Designing a nanobody against a RelE/ParE family toxin

The starting design is a 112-residue nanobody that lies against a largely helical surface of its target, a type II toxin-antitoxin system RelE/ParE family toxin from Bacteroidota. All structures and binding outcomes here are computed predictions, not measurements.

Target sequence: MYSLNIRLLAKEDIQEIVDYYDEKVPTVTDKFLTALFSDIELLKKNPLLFEKKYRDTRVRFMKHFPFGVHYRLVNNKVEILAVLHTSRNPKIWEER

Starting nanobody: EVQLVESGGGLVQAGGSLRLSCVASGIILSKHIIAWYRQPPGNERDWVATIYREPVIYADSVKGRFTVSRDNAKNTLYLQMNSLEPEDTATYYCWDLKNDIWGQGTLVTVSS

The two are predicted to dock like this:
């Protein structure tokens, strides 16, 4: 079982998405958070489930939302690096 | 100034219960993503539960045993911990995602 760390920039990503849904479609916000934290729990149990996409970073694409959860496995920790819209340029991911 | 203050920790035998409180000032809890985390001795902080509006999202390790509730009039978040086990021993923190502010923590010790 792996411990979890959500890095600062990923926390900011999550807040931006929540702010967007609250403004545009408030009924979706809780569904997004439920899906996100359910995906994070999956990663804690099976961090090697998804292939590396760049450097040592792996991406879990959310099933029902247009976001990817970018993470690394570091010293028995799952580190959440970013939560980014799937249409973003992959080179932006590498700058994170 | 944003402050989060946890309380209610203590020593309890396995199988017992405790209720923790997180009192907030400087924010309205119901408008923020708030989480409970815990830090076992000698280990990293680990996620316990998150609340924004509804529903509360729980880590698998506490699901069914822990319940989060919120009293908006008192601007207070609660963590009801039942069926406690020695592995639940940790310092418990509440956390405000938006401001990245942590409380000072409250120690829970579960003896076998």
């Amino acid at each position: 079982m792996y411990s979890l760390n959500i890095r600062l920039l990923a926390k900011e990503d999550i807040q931006e998405i929540v702010d967007y849904y609250d403004e545009k479609v408030p009924t979706v916000t809780d569904k997004f958070l439920t899906a996100l934290f359910s995906d994070i729990e999956l990663l804690k149990k099976n961090p090697l489930l998804f292939e590396k996409k760049y450097r040592d970073t792996r991406v879990r694409f959310m099933k029902h939302f247009p976001f990817g959860v970018h993470y690394r496995l570091v010293n028995n920790k799952v580190e959440i690096l970013a939560v980014l819209h799937t249409s973003r340029n992959p080179k932006i991911w590498e700058e994170r | 100034e944003v402050q989060l203050v946890e309380s209610g920790g203590g020593l309890v035998q396995a199988g017992g219960s405790l209720r923790l409180s997180c009192v907030a000032s400087g924010i309205i809890l119901s408008k923020h993503i708030i989480a409970w985390y815990r830090q076992p001795p000698g280990n990293e902080r680990d996620w316990v539960a998150t609340i924004y509006r509804e529903p509360v999202i729980y880590a698998d390790s506490v699901k069914g045993r822990f319940t989060v509730s919120r009293d908006n009039a008192k601007n207070t978040l609660y963590l009801q911990m039942n069926s406690l086990e020695p592995e639940d021993t940790a310092t418990y923190y509440c956390w405000d995602l938006k401001n990245d502010i942590w409380g000072q923590g409250t120690l829970v010790t579960v003896s076998s």

Numbering is sequential along each chain, not by an antibody scheme. The binder's Ile33 (CDR1), Trp47 (framework), and Thr50, Tyr52 and Ile57 (CDR2) cover a hydrophobic patch formed by target Val18, Leu33 and Phe37. CDR3 rests on target Lys11, Ile14 and Gln15. Salt bridges join binder Asp46, Arg53, Asp60 and Asp100 to target Lys44, Asp22, Lys45 and Lys11, respectively. Each step mutates the running best, initially this design, and is compared with it.

Step 1. Does mutating Tyr52 to Leu in CDR2 lose or gain affinity? Prediction: It loses affinity, so Tyr52 stays. Tyrosine lies against target Val18, Asp22, Thr29 and Leu33 and hydrogen-bonds to Asp22, while leucine reaches only Leu33. This partly greasy, partly polar site appears to suit a broad ring tipped with a hydroxyl.

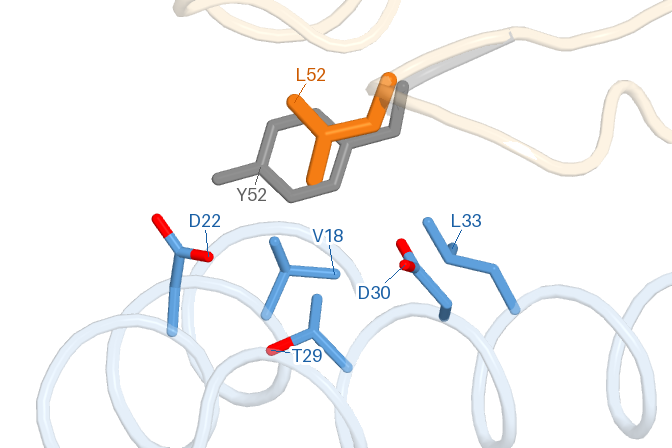
Tyr52 to Leu, with the old side chain gray, the new one orange, and target Val18, Asp22, Thr29, Asp30 and Leu33 blue. Only one of the repeated predictions is pictured each time, with dashes for its possible hydrogen bonds; the text follows the consensus of the predictions, so the two can differ.

Step 2. Say we mutate Lys98 to Arg in CDR3. Gain, loss, or no real change in binding? Prediction: No real change, and Lys98 remains. Both side chains touch target Gln15, and arginine adds a salt bridge to target Asp19. The cost of taking those charges out of water may offset their attraction.

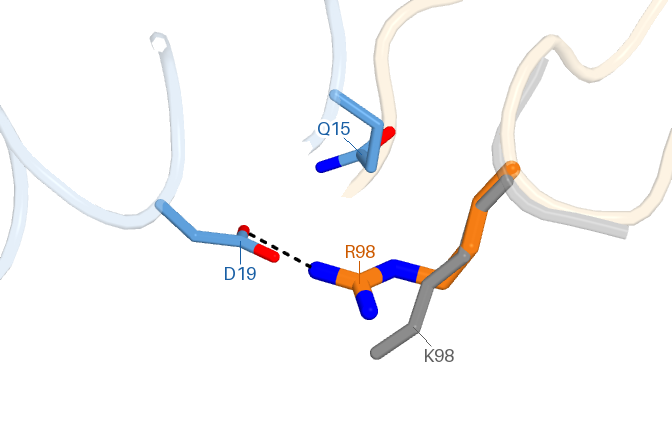
Lys98 to Arg, beside target Gln15 and Asp19.

Step 3. Do Ile33 to Thr in CDR1 and Arg53 to Ile in CDR2 together impair binding? Prediction: Yes, severely, and neither is kept. Ile33 covers target Val18 and Leu33, and Arg53 pairs with target Asp22, but the variant cannot be placed reliably. Reduced hydrophobic cover and the missing charge are both plausible causes that this step cannot separate.

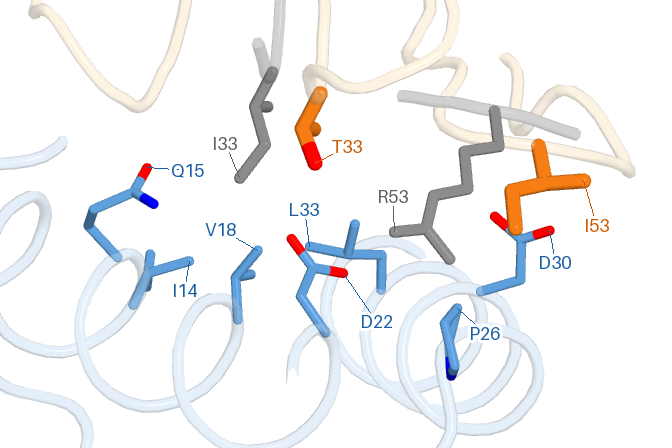
Ile33 to Thr and Arg53 to Ile, with target residues including Val18, Asp22 and Leu33.

Step 4. Is there any binding benefit from Ile33 to Phe in CDR1 with Tyr52 to Val in CDR2? Prediction: None. The pair is a large liability and is dropped. Both original residues meet target Val18 and Leu33, whereas the variant finds no convincing fit. Phenylalanine may crowd that patch, and valine cannot supply tyrosine's hydrogen bond, so either could be responsible.

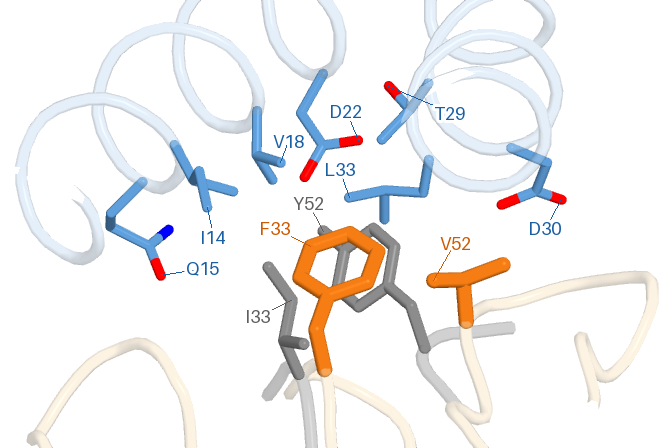
Ile33 to Phe and Tyr52 to Val, with target residues including Val18, Asp22, Thr29 and Leu33.

Step 5. Does Pro55 to Ala in CDR2 lose or gain affinity? Prediction: Neither gain nor loss, so the running best stands. Proline only grazes target Asp30 and Thr34, and alanine settles against Asp30. The loop apparently does not depend on proline's rigidity, and a methyl group adds little.

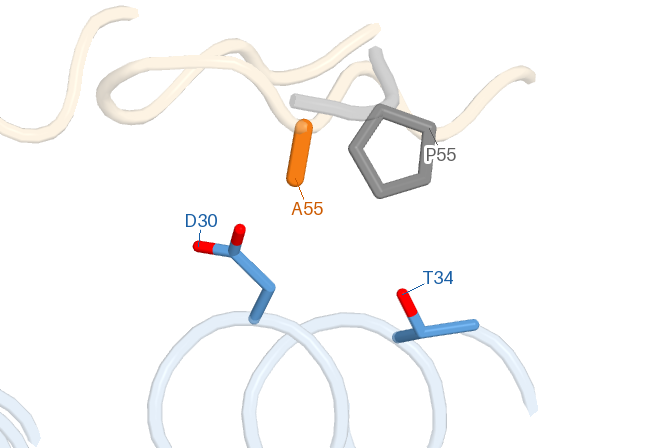
Pro55 to Ala, near target Asp30 and Thr34.

Step 6. Say we combine Ala59 to Tyr in CDR2 with Leu97 to Asn in CDR3. Gain, loss, or no real change in binding? Prediction: Gain, and both enter the running best. Alanine hardly reaches target Glu41, while tyrosine lies against Glu41 and Lys44. Leu97's packing with target Lys11, Ile14 and Gln15 gives way to asparagine's hydrogen bonds with the Lys11 backbone and Gln15. Binder Asp46 also gains contact with target Ser3 and a hydrogen bond to the backbone of target Leu4. Both new side chains seem suited to their polar neighbours, but neither can be credited alone.

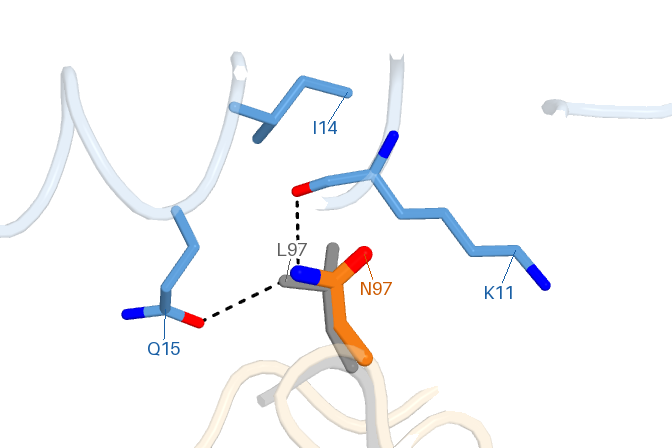
Leu97 to Asn, beside target Lys11, Ile14 and Gln15.

Step 7. Does Glu54 to Lys in CDR2 impair binding? Prediction: Yes, binding is impaired, and Glu54 stays. Glutamate just brushes target Asp30, and lysine makes no consistent target contact. The contacts do not explain the loss, since a positive charge near an aspartate might have been expected to help.

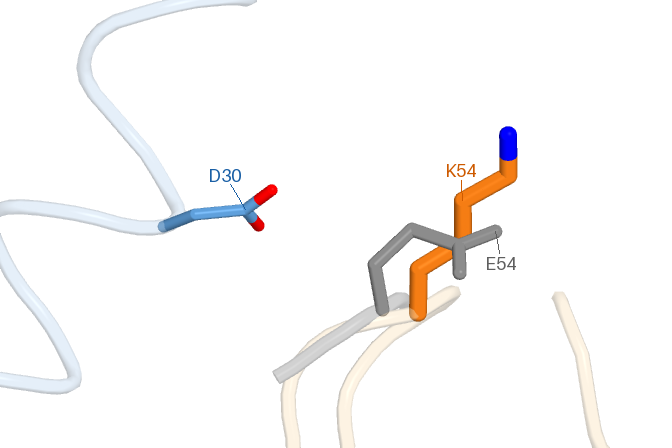
Glu54 to Lys, with target Asp30.

Step 8. Is there any binding benefit from Arg53 to Tyr with Pro55 to Tyr, both in CDR2? Prediction: None. They are a serious liability and are discarded. In the running best, Arg53 forms salt bridges with target Asp22 and Asp30 and hydrogen-bonds to the backbone of target Pro26, while Pro55 rests on Asp30. The variant has no dependable placement. Lost charge, added bulk or both could account for this.

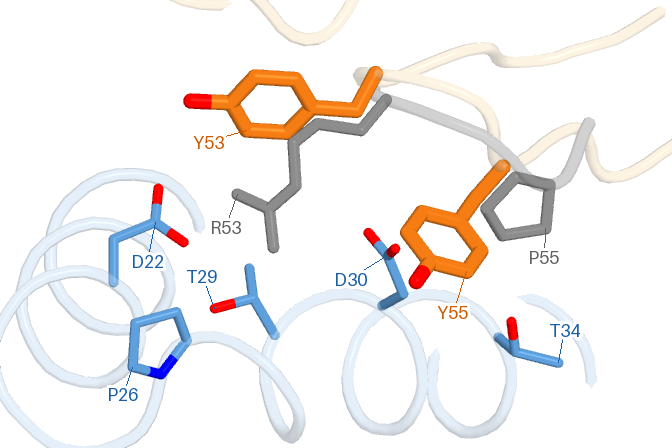
Arg53 to Tyr and Pro55 to Tyr, laid onto the earlier design's pose near target Asp22, Pro26, Thr29, Asp30 and Thr34.

Step 9. Does Pro55 to Leu in CDR2 lose or gain affinity? Prediction: It gains affinity and becomes the running best. Leucine keeps the contact with target Asp30 and extends to target Leu33. Reaching the hydrophobic patch seems to outweigh the contacts lost elsewhere, between binder Ile57 and target Thr34 and between binder Asp60 and target Lys45.

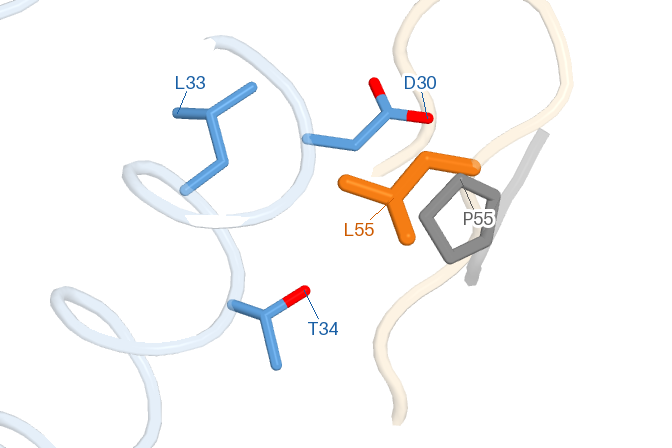
Pro55 to Leu, beside target Asp30, Leu33 and Thr34.

Step 10. Say we mutate Tyr52 to Pro and Leu55 to Pro in CDR2. Gain, loss, or no real change in binding? Prediction: A large loss, so neither carries forward. Tyr52 and Leu55 both meet target Leu33, but the variant has no trustworthy pose. Restoring Pro55 alone simply recreates the step 6 design, so the further collapse points to Pro52. It lacks the aromatic ring and the hydroxyl that bonds to target Asp22, and it may distort the backbone.

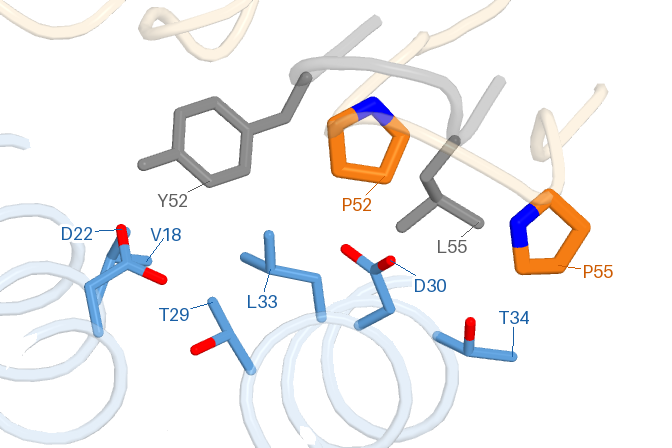
Tyr52 to Pro and Leu55 to Pro, with target residues including Val18, Asp22, Asp30 and Leu33.

Step 11. Does Leu55 to Tyr in CDR2 impair binding? Prediction: Yes, greatly, and Leu55 is retained. Leucine fits against target Asp30 and Leu33, whereas the tyrosine variant cannot be positioned with confidence. The ring is probably too large for this spot. Tyr55 is thus enough to produce a loss like that in step 8, though this does not clear Tyr53.

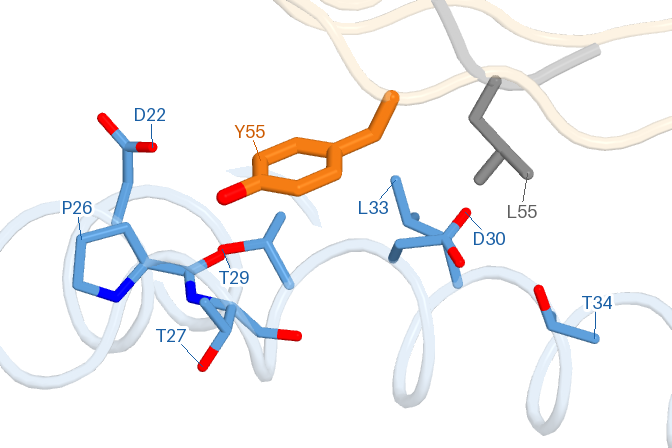
Leu55 to Tyr, with target residues including Thr29, Asp30, Leu33 and Thr34.

Step 12. Is there any binding benefit from Ile34 to Met in CDR1? Prediction: No benefit, no harm, and Ile34 stays. Neither residue keeps contact with the target, which likely explains why exchanging one hydrophobic side chain for another matters little.

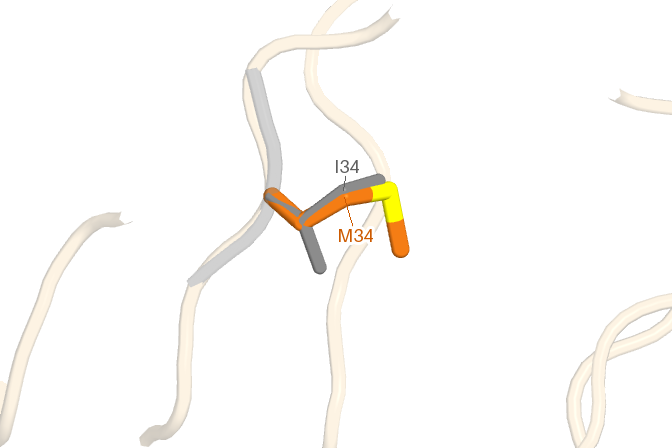
Ile34 to Met, with no target residue close enough to draw.

Step 13. Does Arg53 to Lys in CDR2 lose or gain affinity? Prediction: Neither gain nor loss, so Arg53 remains. Both form a salt bridge with target Asp22. This suggests that a positive charge on a long, flexible side chain matters more than arginine's particular shape.

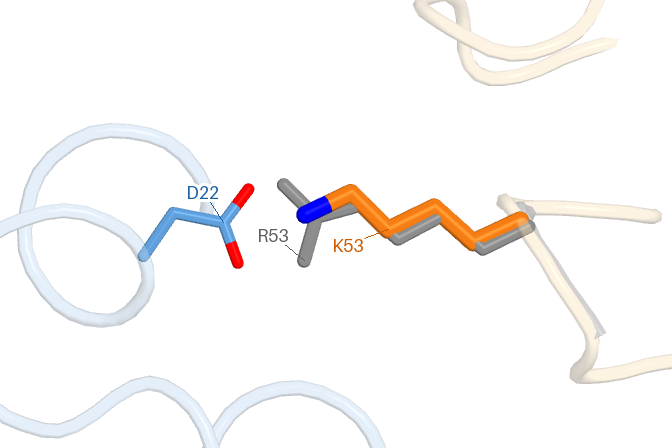
Arg53 to Lys, beside target Asp22.

Step 14. Say we combine Tyr52 to Thr in CDR2 with Asn97 to Phe in CDR3. Gain, loss, or no real change in binding? Prediction: A large loss, and both are set aside. No reliable complex emerges. Threonine is probably too short to replace tyrosine across target Val18, Asp22, Thr29 and Leu33, and a phenylalanine side chain cannot hydrogen-bond to target Lys11 or Gln15 as Asn97 does. Their separate effects are unknown.

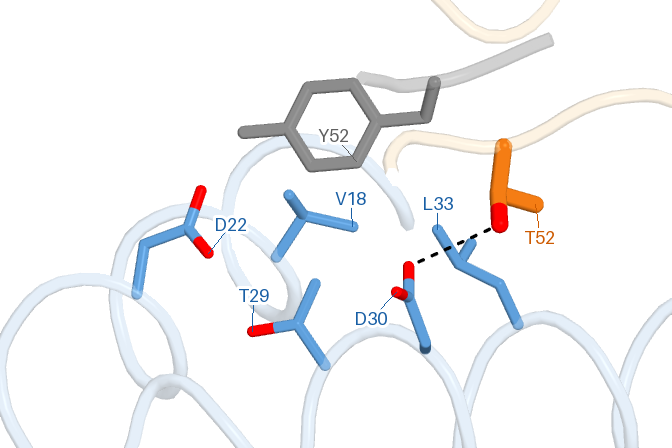
Tyr52 to Thr, near target Val18, Asp22, Thr29, Asp30 and Leu33.

Step 15. Does Leu55 to Asp in CDR2 impair binding? Prediction: Yes, severely, so Leu55 stays. Leucine touches target Asp30 and Leu33, while the variant's placement is uncertain. Aspartate would bring a negative charge next to an acid and a hydrophobic side chain, a likely mismatch with both.

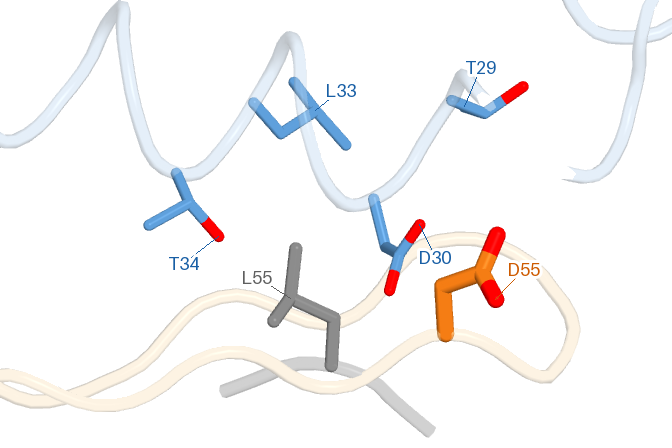
Leu55 to Asp, near target Thr29, Asp30, Leu33 and Thr34.

Step 16. Is there any binding benefit from Trp95 to Leu in CDR3? Prediction: Yes, a benefit, and Leu95 joins the running best. Tryptophan leans on target Lys11, which leucine only skims, and binder Asn97 loses its hydrogen bond to target Gln15. These thinner contacts do not explain the improvement.

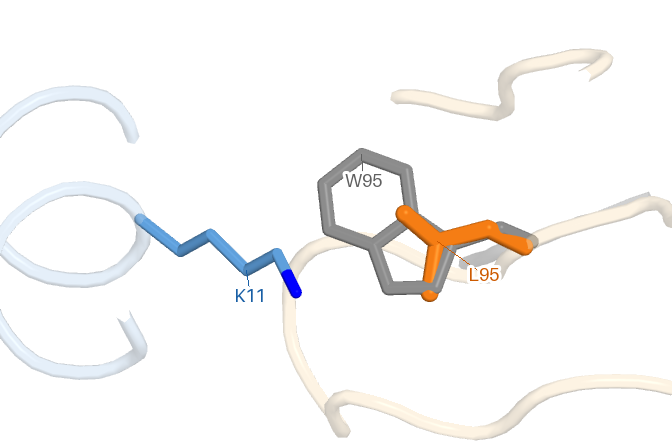
Trp95 to Leu, beside target Lys11.

Step 17. Does Arg53 to Tyr with Tyr59 to Ala, both in CDR2, lose or gain affinity? Prediction: It loses a great deal, and the running best stands. The binder adopts a different pose. Arg53's salt bridge to target Asp22 is gone, with Tyr53 instead touching target Leu4 and hydrogen-bonding to target Lys44. Position 59 leaves target Glu41 and Lys44 and, as alanine, scarcely meets Asp22. Removing both sets of contacts may undo the original orientation, but neither mutation is isolated.

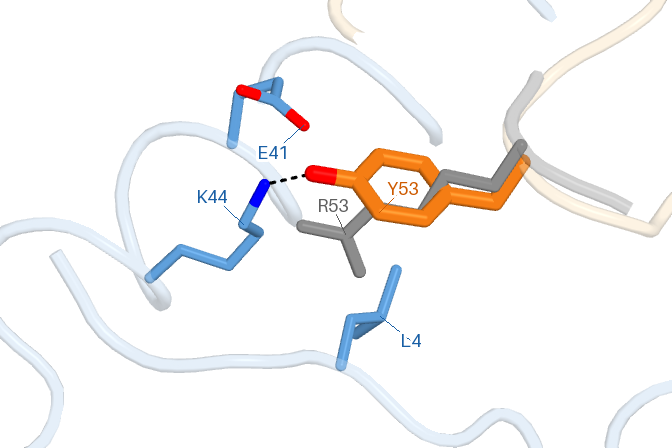
Arg53 to Tyr, with the old binder laid onto the new pose near target Leu4, Glu41 and Lys44.

The best design overall comes from step 16 and carries Pro55 to Leu, Ala59 to Tyr, Trp95 to Leu and Leu97 to Asn. It is predicted to bind far better than the start, with a confidently modelled interface.

Final nanobody: EVQLVESGGGLVQAGGSLRLSCVASGIILSKHIIAWYRQPPGNERDWVATIYRELVIYYDSVKGRFTVSRDNAKNTLYLQMNSLEPEDTATYYCLDNKNDIWGQGTLVTVSS

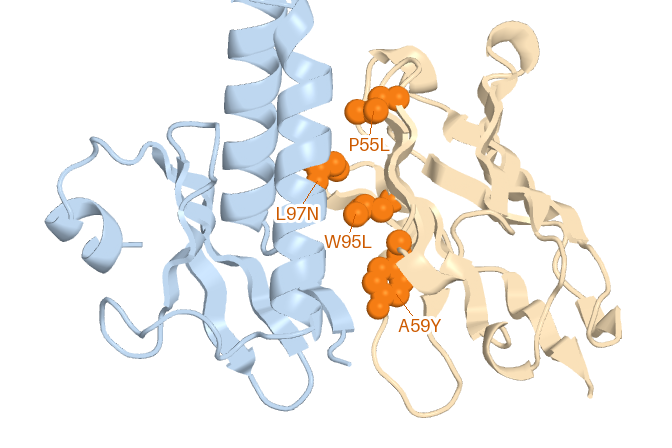
The whole final complex, with the target pale blue, the binder pale orange and the side chains that differ from the start as orange spheres.

The predictions favor a binder that covers target Val18, Leu33 and Phe37 with Ile33, Trp47, Thr50, Tyr52, Leu55 and Ile57. The clearest preferences lie in CDR2: tyrosine at 52 for packing and a hydrogen bond to target Asp22, arginine or lysine at 53 to pair with that same acid, and a medium-sized aliphatic side chain at 55. Tyr59 and Asn97 are favored as a pair, and leucine is preferred to tryptophan at 95 for reasons the contacts leave open. Binder Asp46 and Asp100 complement target Lys44 and Lys11, although they, like positions 47, 50 and 57, are untested by mutation.

The predictions argue against shrinking Tyr52, placing tyrosine or aspartate at 55, and putting lysine at 54. Every variant without a positive charge at 53 also fares far worse, though each carries a second mutation.